# An antibody Fv against a DUF4387 family protein

The target was a DUF4387 family protein from Alphaproteobacteria. The site lay mostly on its β-strands, where aromatic and aliphatic side chains sat among charged ones, many of them basic.

Target sequence: MAKLKDVARYVRSKAAGPFWITVDIFFPSRDVYDISRDAAGLATTAIEQALRLDPGSAKRVDVPDLAVIKYAYPRRHAQGGAFERDMHGGQQFVPLLELEI

Starting Fv: VH: QVQLQESGPGLVKPSQTLSLTCSFSGFSLSVSEMGVGWIRQPSGKGLEWLAHIKRDGSTNYNPSLKSRLTISKDTSKNQVSLKITSVTAADTAVYFCARVFDEYLIFYSWGQGTLVTVSS VL: DIQMTQSTSSLSASVGDRVTITCRASQSTDSDVNWYQQKPGKAVKLLIYWNRMLLSGVPSRFSGSGSGTDYTLTISSLQQEDFATYFCQQGDDGRVTFGQGTKLEIK

Folding the sequences together gives this model.
């Protein structure tokens, strides 16, 4: 089993409007993307578990030409009044770096 | 397979409004962060980004041209349109639409372009 | 806005040469530089995104490098089909700027 950080070239997250987060996983080549895309650790359910999302709340979109998998999910607004450590969603991917795939 | 095709008037007189339509297939604007944009190229010159629009309707415009530009979409027709008001000879160019991977602003699928000439 | 400058507008090279094309950003970037190829009468093609990522189907002789303000596209062994104009591009806060282009000609 390889960790996502050792297979992916780049992992980034971002807020998508006020209510959504996206996470993009860029692979180093189309060949690596093709090998990796069906890994159990990249199934939408596995990503939901790794990010502690409600089951079924994330949507996966593949962009094979860019060797990228995108996941979009609702932003938890349960932080009403709480400290916003990541206003742009740029740190949401961090739990995925150690994910076994 | 992804395809984008520009259509426009070919010839427009100065001071008029230029209207362009990008018709696309093989994708939709249903995914957040994905968009369609417009880039132009005067003959023998470089590329100039004009605008892009995302699924949620949010827009970004080239600030040097923003007072003359309007980008809009028709999701049911898979079309994105651009209007440029008060055109001059400086607006003569080939106009391209392109699919943009929004957060990185990567223009990864381009149409073939349509020539628009502004002439009296 | 970040301005992208390609100081060389035209460059002559022979098949088999190693070619470098440079691009300078007016401000440091996070390696968010993309490279495009345009042949006469043809649509623009993305070659490299995120500075070093090759688009599927682009030959491995193309590579990107650089950081901060200075970025380079390299063609390791020029082929006949590589004679074209090359543009760098950067996006910042939803705004897009292209370099002026570098035309690569046979000589």
């Amino acid at each position: 089993m390889a960790k996502l950080k050792d297979v992916a070239r780049y992992v980034r997250s971002k807020a998508a409007g006020p209510f959504w987060i996206t996470v993009d996983i860029f692979f180093p080549s189309r060949d690596v993307y093709d090998i990796s895309r069906d890994a159990a650790g990249l199934a939408t359910t596995a990503i939901e578990q790794a990010l502690r999302l409600d089951p079924g709340s994330a949507k996966r979109v593949d962009v094979p030409d860019l060797a990228v998998i995108k996941y979009a999910y609702p932003r938890r607004h349960a932080q009403g009044g709480a400290f916003e450590r990541d206003m742009h969603g740029g740190q949401q991917f961090v739990p995925l770096l150690e994910l076994e795939i | 397979q992804v395809q984008l095709q520009e259509s426009g008037p070919g010839l427009v007189k100065p001071s008029q409004t230029l209207s362009l339509t990008c018709s696309f297939s093989g994708f939709s604007l249903s995914v957040s962060e994905m968009g369609v944009g417009w880039i132009r190229q005067p003959s023998g010159k470089g590329l100039e980004w004009l605008a892009h629009i995302k699924r949620d309707g949010s827009t970004n415009y080239n600030p040097s041209l923003k007072s003359r530009l309007t980008i809009s979409k028709d999701t049911s027709k898979n079309q994105v349109s651009l209007k440029i008001t008060s055109v001059t000879a400086a607006d003569t160019a080939v106009y391209f639409c392109a699919r943009v991977f929004d957060e990185y602003l990567i223009f990864y699928s381009w149409g073939q372009g349509t020539l628009v000439t502004v002439s009296s | 806005d970040i301005q992208m400058t390609q100081s060389t507008s035209s460059l002559s090279a022979s098949v088999g040469d190693r070619v470098t094309i440079t691009c300078r950003a007016s401000q440091s970037t996070d390696s968010d530089v993309n490279w495009y190829q345009q042949k006469p009468g043809k649509a623009v093609k993305l070659l490299i995104y995120w500075n070093r990522m090759l688009l599927s189907g682009v030959p491995s002789r193309f590579s990107g490098s650089g950081s901060g303000t200075d970025y380079t596209l390299t063609i390791s062994s020029l082929q006949q089909e590589d004679f074209a104009t090359y543009f760098c591009q950067q996006g910042d806060d939803g705004r897009v700027t292209f370099g002026q282009g570098t035309k690569l000609e046979i000589k």

All structures and binding outcomes here were computational predictions, and none was measured. Numbering is sequential along each chain rather than by an antibody scheme, and binder residues are labelled heavy or light. Each round was built on, and compared with, the best design so far, called the incumbent.

## CDR-H3 and CDR-L2 around target Phe26 and Leu66

Round 1 combined heavy F101S and Y108N in CDR-H3. Heavy Phe101 had rested against target Phe26, Leu66, Val68 and Lys70, and heavy Tyr108 against target Val63 and Leu66. The variant's predicted affinity stayed about level with the incumbent's, and neither substitution was kept. Both smaller residues only grazed the target, but the pose shifted, heavy Arg99 formed a salt bridge with target Asp65, and heavy Tyr104 reached target Val68. These new contacts may have offset the lost packing.

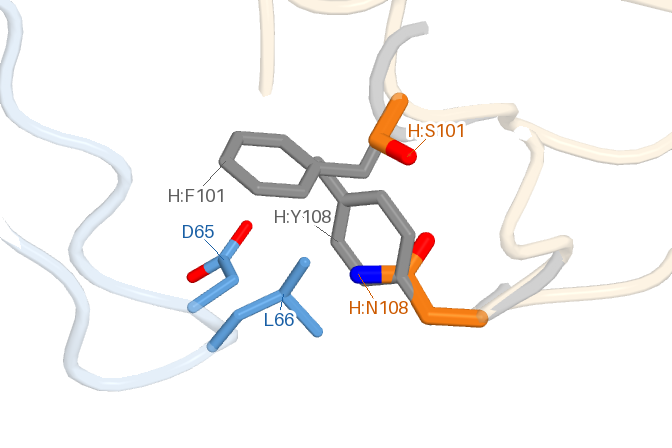
Heavy F101S and Y108N near target Asp65 and Leu66, with the old binder laid onto the new pose, old side chains gray, new ones orange and target residues blue. The close-ups each come from a single predicted structure, whose polar contacts are dashed; the text follows the consensus of the predictions, so the two can differ.

Round 2 paired light M53L and S56Q in CDR-L2. Light Met53 had touched target Arg9 and Pro28, and light Ser56 had touched target Arg30. The pair was predicted to benefit binding and was carried forward. Light Leu53 added contacts with target Tyr10 and Phe26, light Gln56 stayed on target Arg30, and heavy Arg99 bridged to target Asp65. Branched leucine may have fitted the aromatic surface better, though this round could not separate the substitutions.

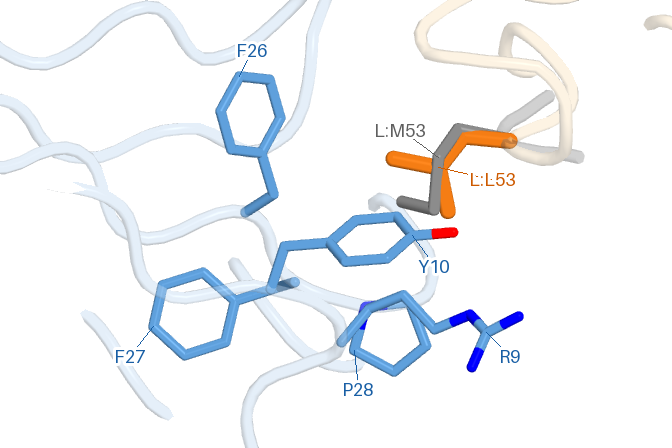
Light M53L among target Arg9, Tyr10, Phe26, Phe27 and Pro28.

Round 3 made heavy I106M, replacing a CDR-H3 isoleucine that leaned on target Leu66. Modelled binding deteriorated sharply, and the incumbent stood. The variant could not be placed reliably on the target, so there were no contacts to explain the loss.

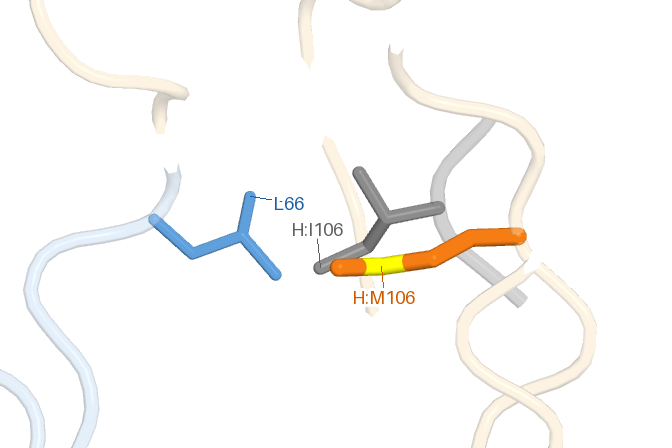
Heavy I106M with target Leu66.

Round 4 introduced light Y49D in the framework beside CDR-L2. The tyrosine had lain against target Phe26 and Leu66 and hydrogen-bonded to the latter's backbone. Predicted affinity sank below the incumbent's, and the substitution was dropped. Light Asp49 formed a salt bridge with target Arg9 in a shifted pose, which apparently did not repay the loss of the ring and its hydrogen bond.

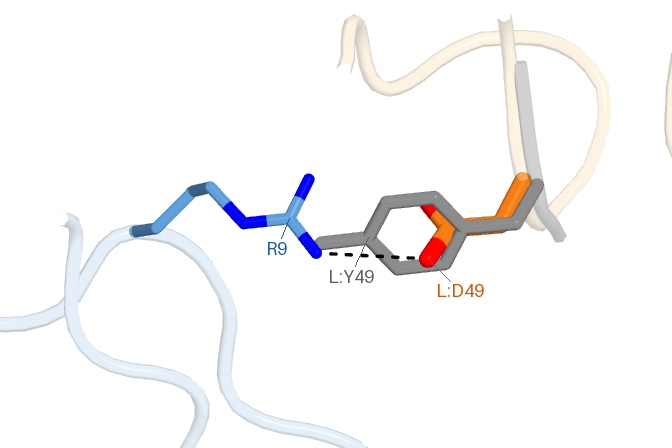
Light Y49D near target Arg9, with the old binder laid onto the new pose.

## The aromatic residues of CDR-H3

Round 5 combined heavy Y104N and Y108F. Heavy Tyr104 had contacted target Asp24 and Phe26, with a hydrogen bond to the aspartate, while heavy Tyr108 lay on target Asp65 and Leu66. The pair was predicted to be detrimental and was set aside. Heavy Phe108 kept its neighbours and added target Val63, whereas heavy Asn104 merely brushed target Arg12 and Lys14. The asparagine seemed too short to replace the ring, but neither substitution was isolated here.

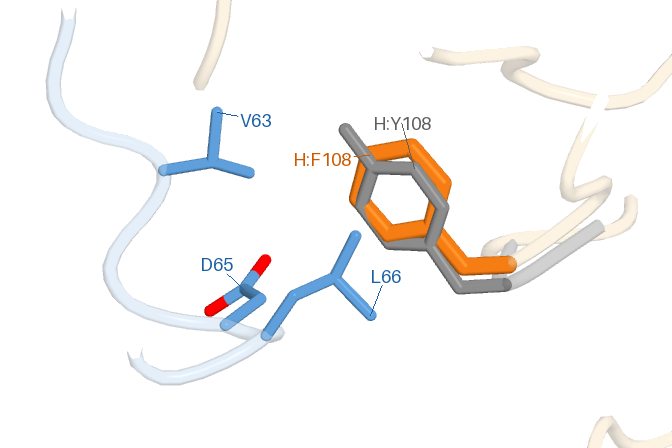
Heavy Y108F beside target Val63, Asp65 and Leu66.

Round 6 tested heavy F101S alone. In this incumbent, the ring sat among target Phe26, Val63, Leu66, Val68 and Lys70. Computed binding deteriorated greatly, so phenylalanine stayed. Serine made only glancing contact with target Leu66, and the pose shifted, taking heavy Tyr104 off target Phe26 and toward the vacated patch. A small polar side chain probably could not cover this hydrophobic surface. Round 1 had tolerated the same substitution alongside heavy Y108N and with the starting light chain, so its cost appeared to depend on context.

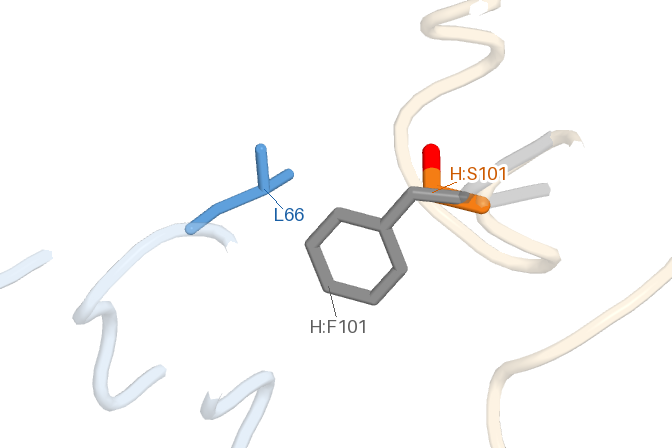
Heavy F101S near target Leu66, with the old binder laid onto the new pose.

## Along CDR-L2

Round 7 made light L55S, at a leucine that only skimmed target Asp65 and Leu66. Predicted affinity fell far below the incumbent's, and leucine was retained. Serine had no consistent contact with the target, but so small a change in contacts did not explain so large a loss. The leucine may have supported the loop or the neighbouring heavy chain.

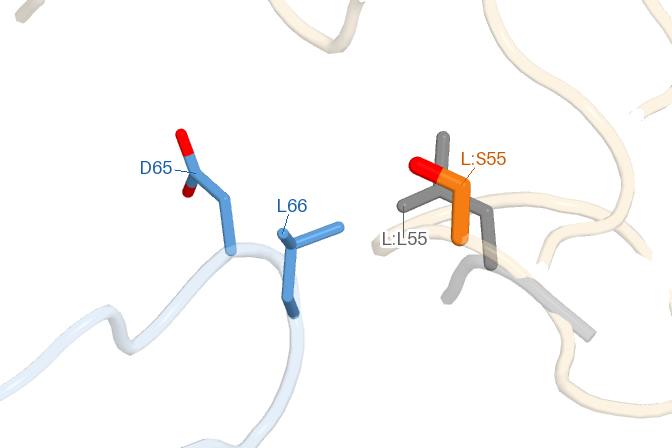
Light L55S beside target Asp65 and Leu66.

Round 8 introduced light W50M, where tryptophan had pressed against target Tyr10 and Arg12. The substitution was predicted to be strongly beneficial, and the variant became the incumbent. Light Met50 lay against target Tyr10 and Phe26 and made a backbone hydrogen bond with the tyrosine. A slimmer, flexible side chain probably let the loop settle against the strand while still supplying a hydrophobic surface.

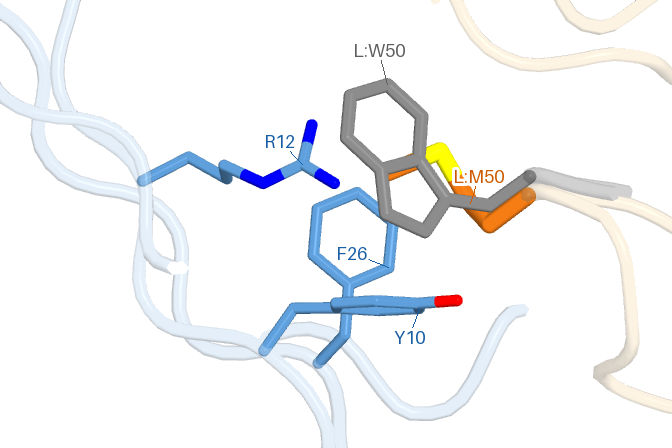
Light W50M among target Tyr10, Arg12 and Phe26.

## Across the strands, from target Arg9 to Lys14

Round 9 tested heavy Y104N alone. The tyrosine had spanned target Arg12, Lys14, Asp24 and Phe26, hydrogen-bonding to the aspartate. Modelled binding deteriorated, and the incumbent was unchanged. Asparagine held no lasting contact with the target. This suggested that the position needed the ring's reach, and that this substitution could have accounted for the loss in round 5.

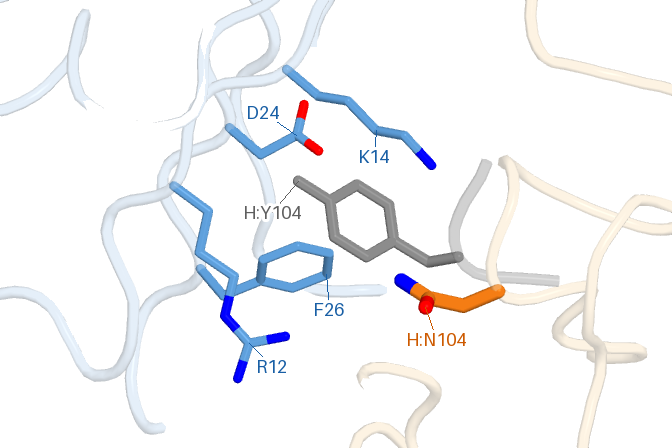
Heavy Y104N with target Arg12, Lys14, Asp24 and Phe26.

Round 10 made light L53N, replacing the leucine nestled among target Arg9, Tyr10, Phe26 and Pro28. Expected affinity dropped below the incumbent's, so leucine stayed. Asparagine hydrogen-bonded to target Arg9 but gave up the other contacts, and light Met50 lost its backbone hydrogen bond to target Tyr10. Since leucine and asparagine are similar in size, nonpolar character was probably what mattered.

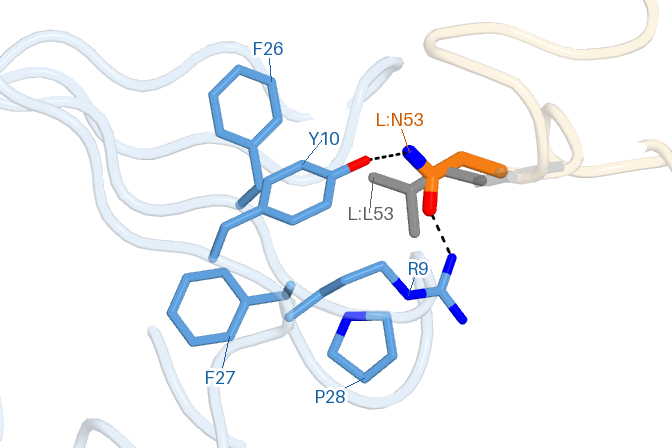
Light L53N among target Arg9, Tyr10, Phe26, Phe27 and Pro28.

Round 11 paired heavy Y104V with light R52F. Heavy Tyr104 had covered target Arg12, Lys14, Asp24 and Phe26, while light Arg52 in CDR-L2 lay against the like-charged target Arg9. The pair was predicted to harm binding and was not kept. Light Phe52 still touched target Arg9, but heavy Val104 scarcely reached target Arg12, and light Met50 and Leu53 both lost interactions with target Tyr10. Any relief of charge repulsion was apparently outweighed, though each substitution's share remained unknown.

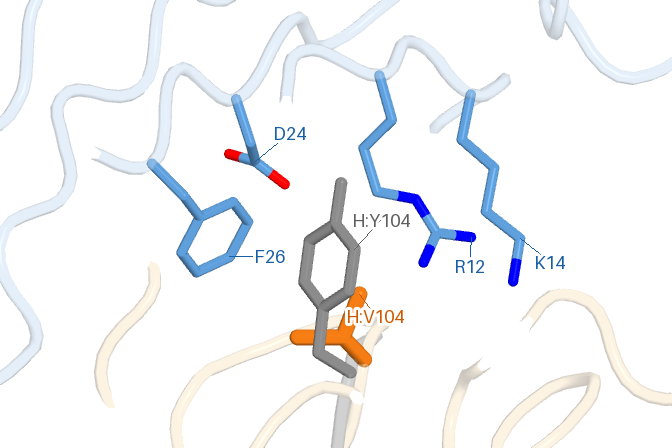
Heavy Y104V with target Arg12, Lys14, Asp24 and Phe26.

## The edges and centre of the site

Round 12 made light Q56S, restoring the starting residue where glutamine had rested on target Arg30. Computed binding remained comparable, and the incumbent kept its glutamine. Serine made only faint contact with that arginine, so the interaction seemed to contribute little. By inference, light M53L was the likelier source of the gain in round 2.

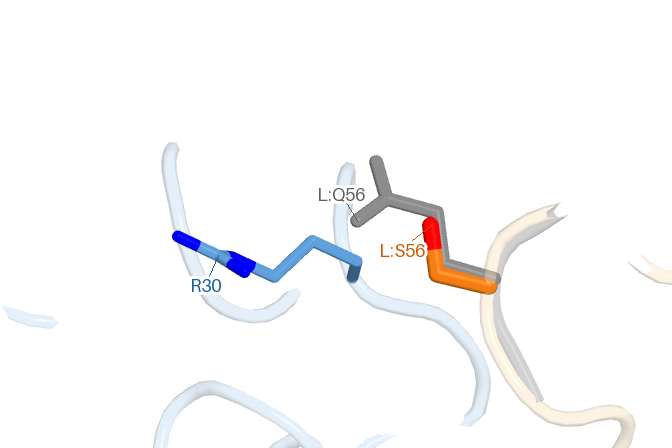
Light Q56S beside target Arg30.

Round 13 combined heavy F101S and light R52F. Heavy Phe101 had contacted target Phe26, Leu66, Val68 and Lys70, and light Arg52 had adjoined target Arg9. Predicted affinity sank far below the incumbent's, and both substitutions were discarded. Light Phe52 touched target Arg9 and Tyr10, while heavy Ser101 again only grazed target Leu66. The resemblance to round 6 pointed to the missing heavy-chain ring as the main cause, although light R52F was not tested alone.

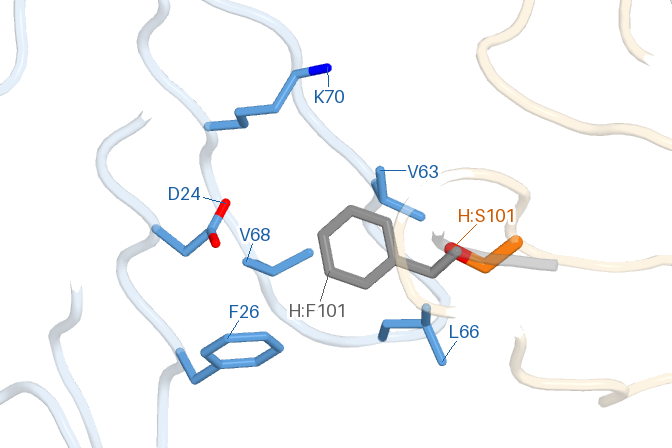
Heavy F101S with target Asp24, Phe26, Val63, Leu66, Val68 and Lys70.

## CDR-L1 and the target's basic strand

Round 14 introduced light D32E, lengthening an aspartate that formed a salt bridge with target Arg12. The substitution was predicted to be beneficial and was carried forward. Glutamate bridged to both target Arg12 and Lys14, probably because its extra methylene brought the charge within reach of each. Light Asp30 also gained a salt bridge and a backbone hydrogen bond with target Arg12, and light Ser31 met target Tyr10. These gains apparently outweighed the loss of heavy Tyr104's hydrogen bond to target Asp24 and of heavy Ile106's contact with target Leu66.

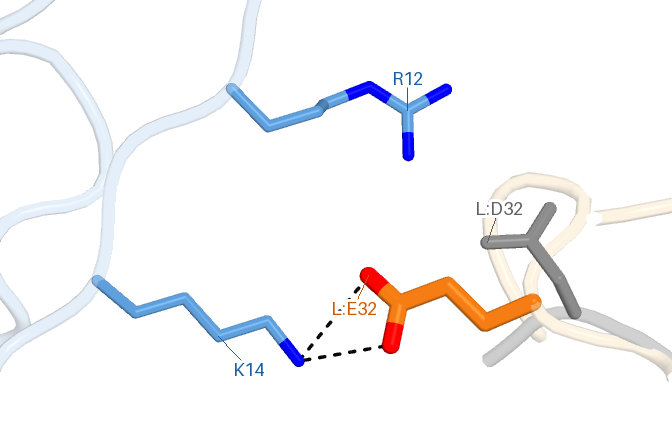
Light D32E beside target Arg12 and Lys14.

Round 15 made light S31G, removing the side chain of the residue that lay against target Tyr10. Modelled binding remained comparable, and the incumbent stood. Glycine made no persistent contact with the target, suggesting that the serine's contribution was minor.

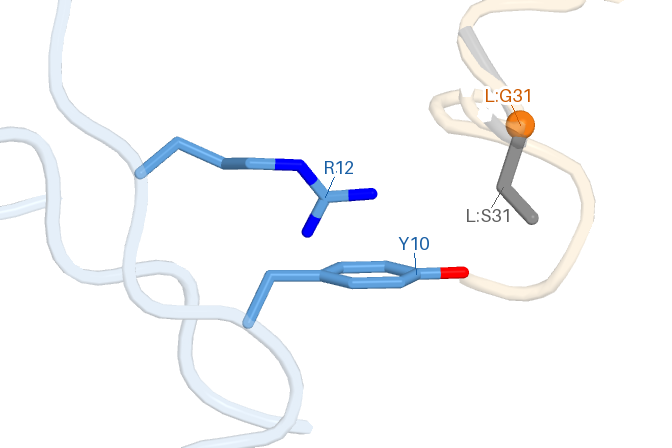
Light S31G near target Tyr10 and Arg12.

## The interface as a whole

The best design overall came from round 14 and carried light D32E, W50M, M53L and S56Q, with the heavy chain unchanged. It was predicted to bind far better than the starting Fv, and its interface was modelled with confidence.

Final Fv: VH: QVQLQESGPGLVKPSQTLSLTCSFSGFSLSVSEMGVGWIRQPSGKGLEWLAHIKRDGSTNYNPSLKSRLTISKDTSKNQVSLKITSVTAADTAVYFCARVFDEYLIFYSWGQGTLVTVSS VL: DIQMTQSTSSLSASVGDRVTITCRASQSTDSEVNWYQQKPGKAVKLLIYMNRLLLQGVPSRFSGSGSGTDYTLTISSLQQEDFATYFCQQGDDGRVTFGQGTKLEIK

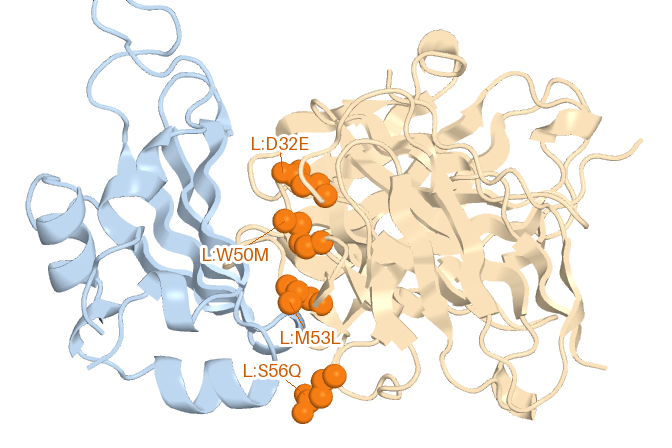
The whole final complex, with the target pale blue, the binder pale orange and the side chains that differ from the start as orange spheres.

The predictions favored a hydrophobic centre with acidic residues along the target's basic strand. In CDR-H3, that meant heavy Phe101 over target Phe26, Val63, Leu66 and Val68, and heavy Tyr104 reaching across target Arg12, Lys14, Asp24 and Phe26. In the light chain, it meant Tyr49 at the backbone of target Leu66, and medium-sized nonpolar side chains, light Met50 and Leu53, against target Tyr10 and Phe26. At light position 32, the favored acid was glutamate, long enough to engage both target Arg12 and Lys14.

Light positions 31 and 56 tolerated smaller residues, while the best choices at light 52 and heavy 108 remained unsettled. The predictions favored keeping heavy Ile106 and light Leu55 despite their sparse contacts. They generally disfavored small replacements for the rings at heavy 101 and 104, and polar replacements at light 49 and 53, even when those offered a new salt bridge or hydrogen bond to target Arg9.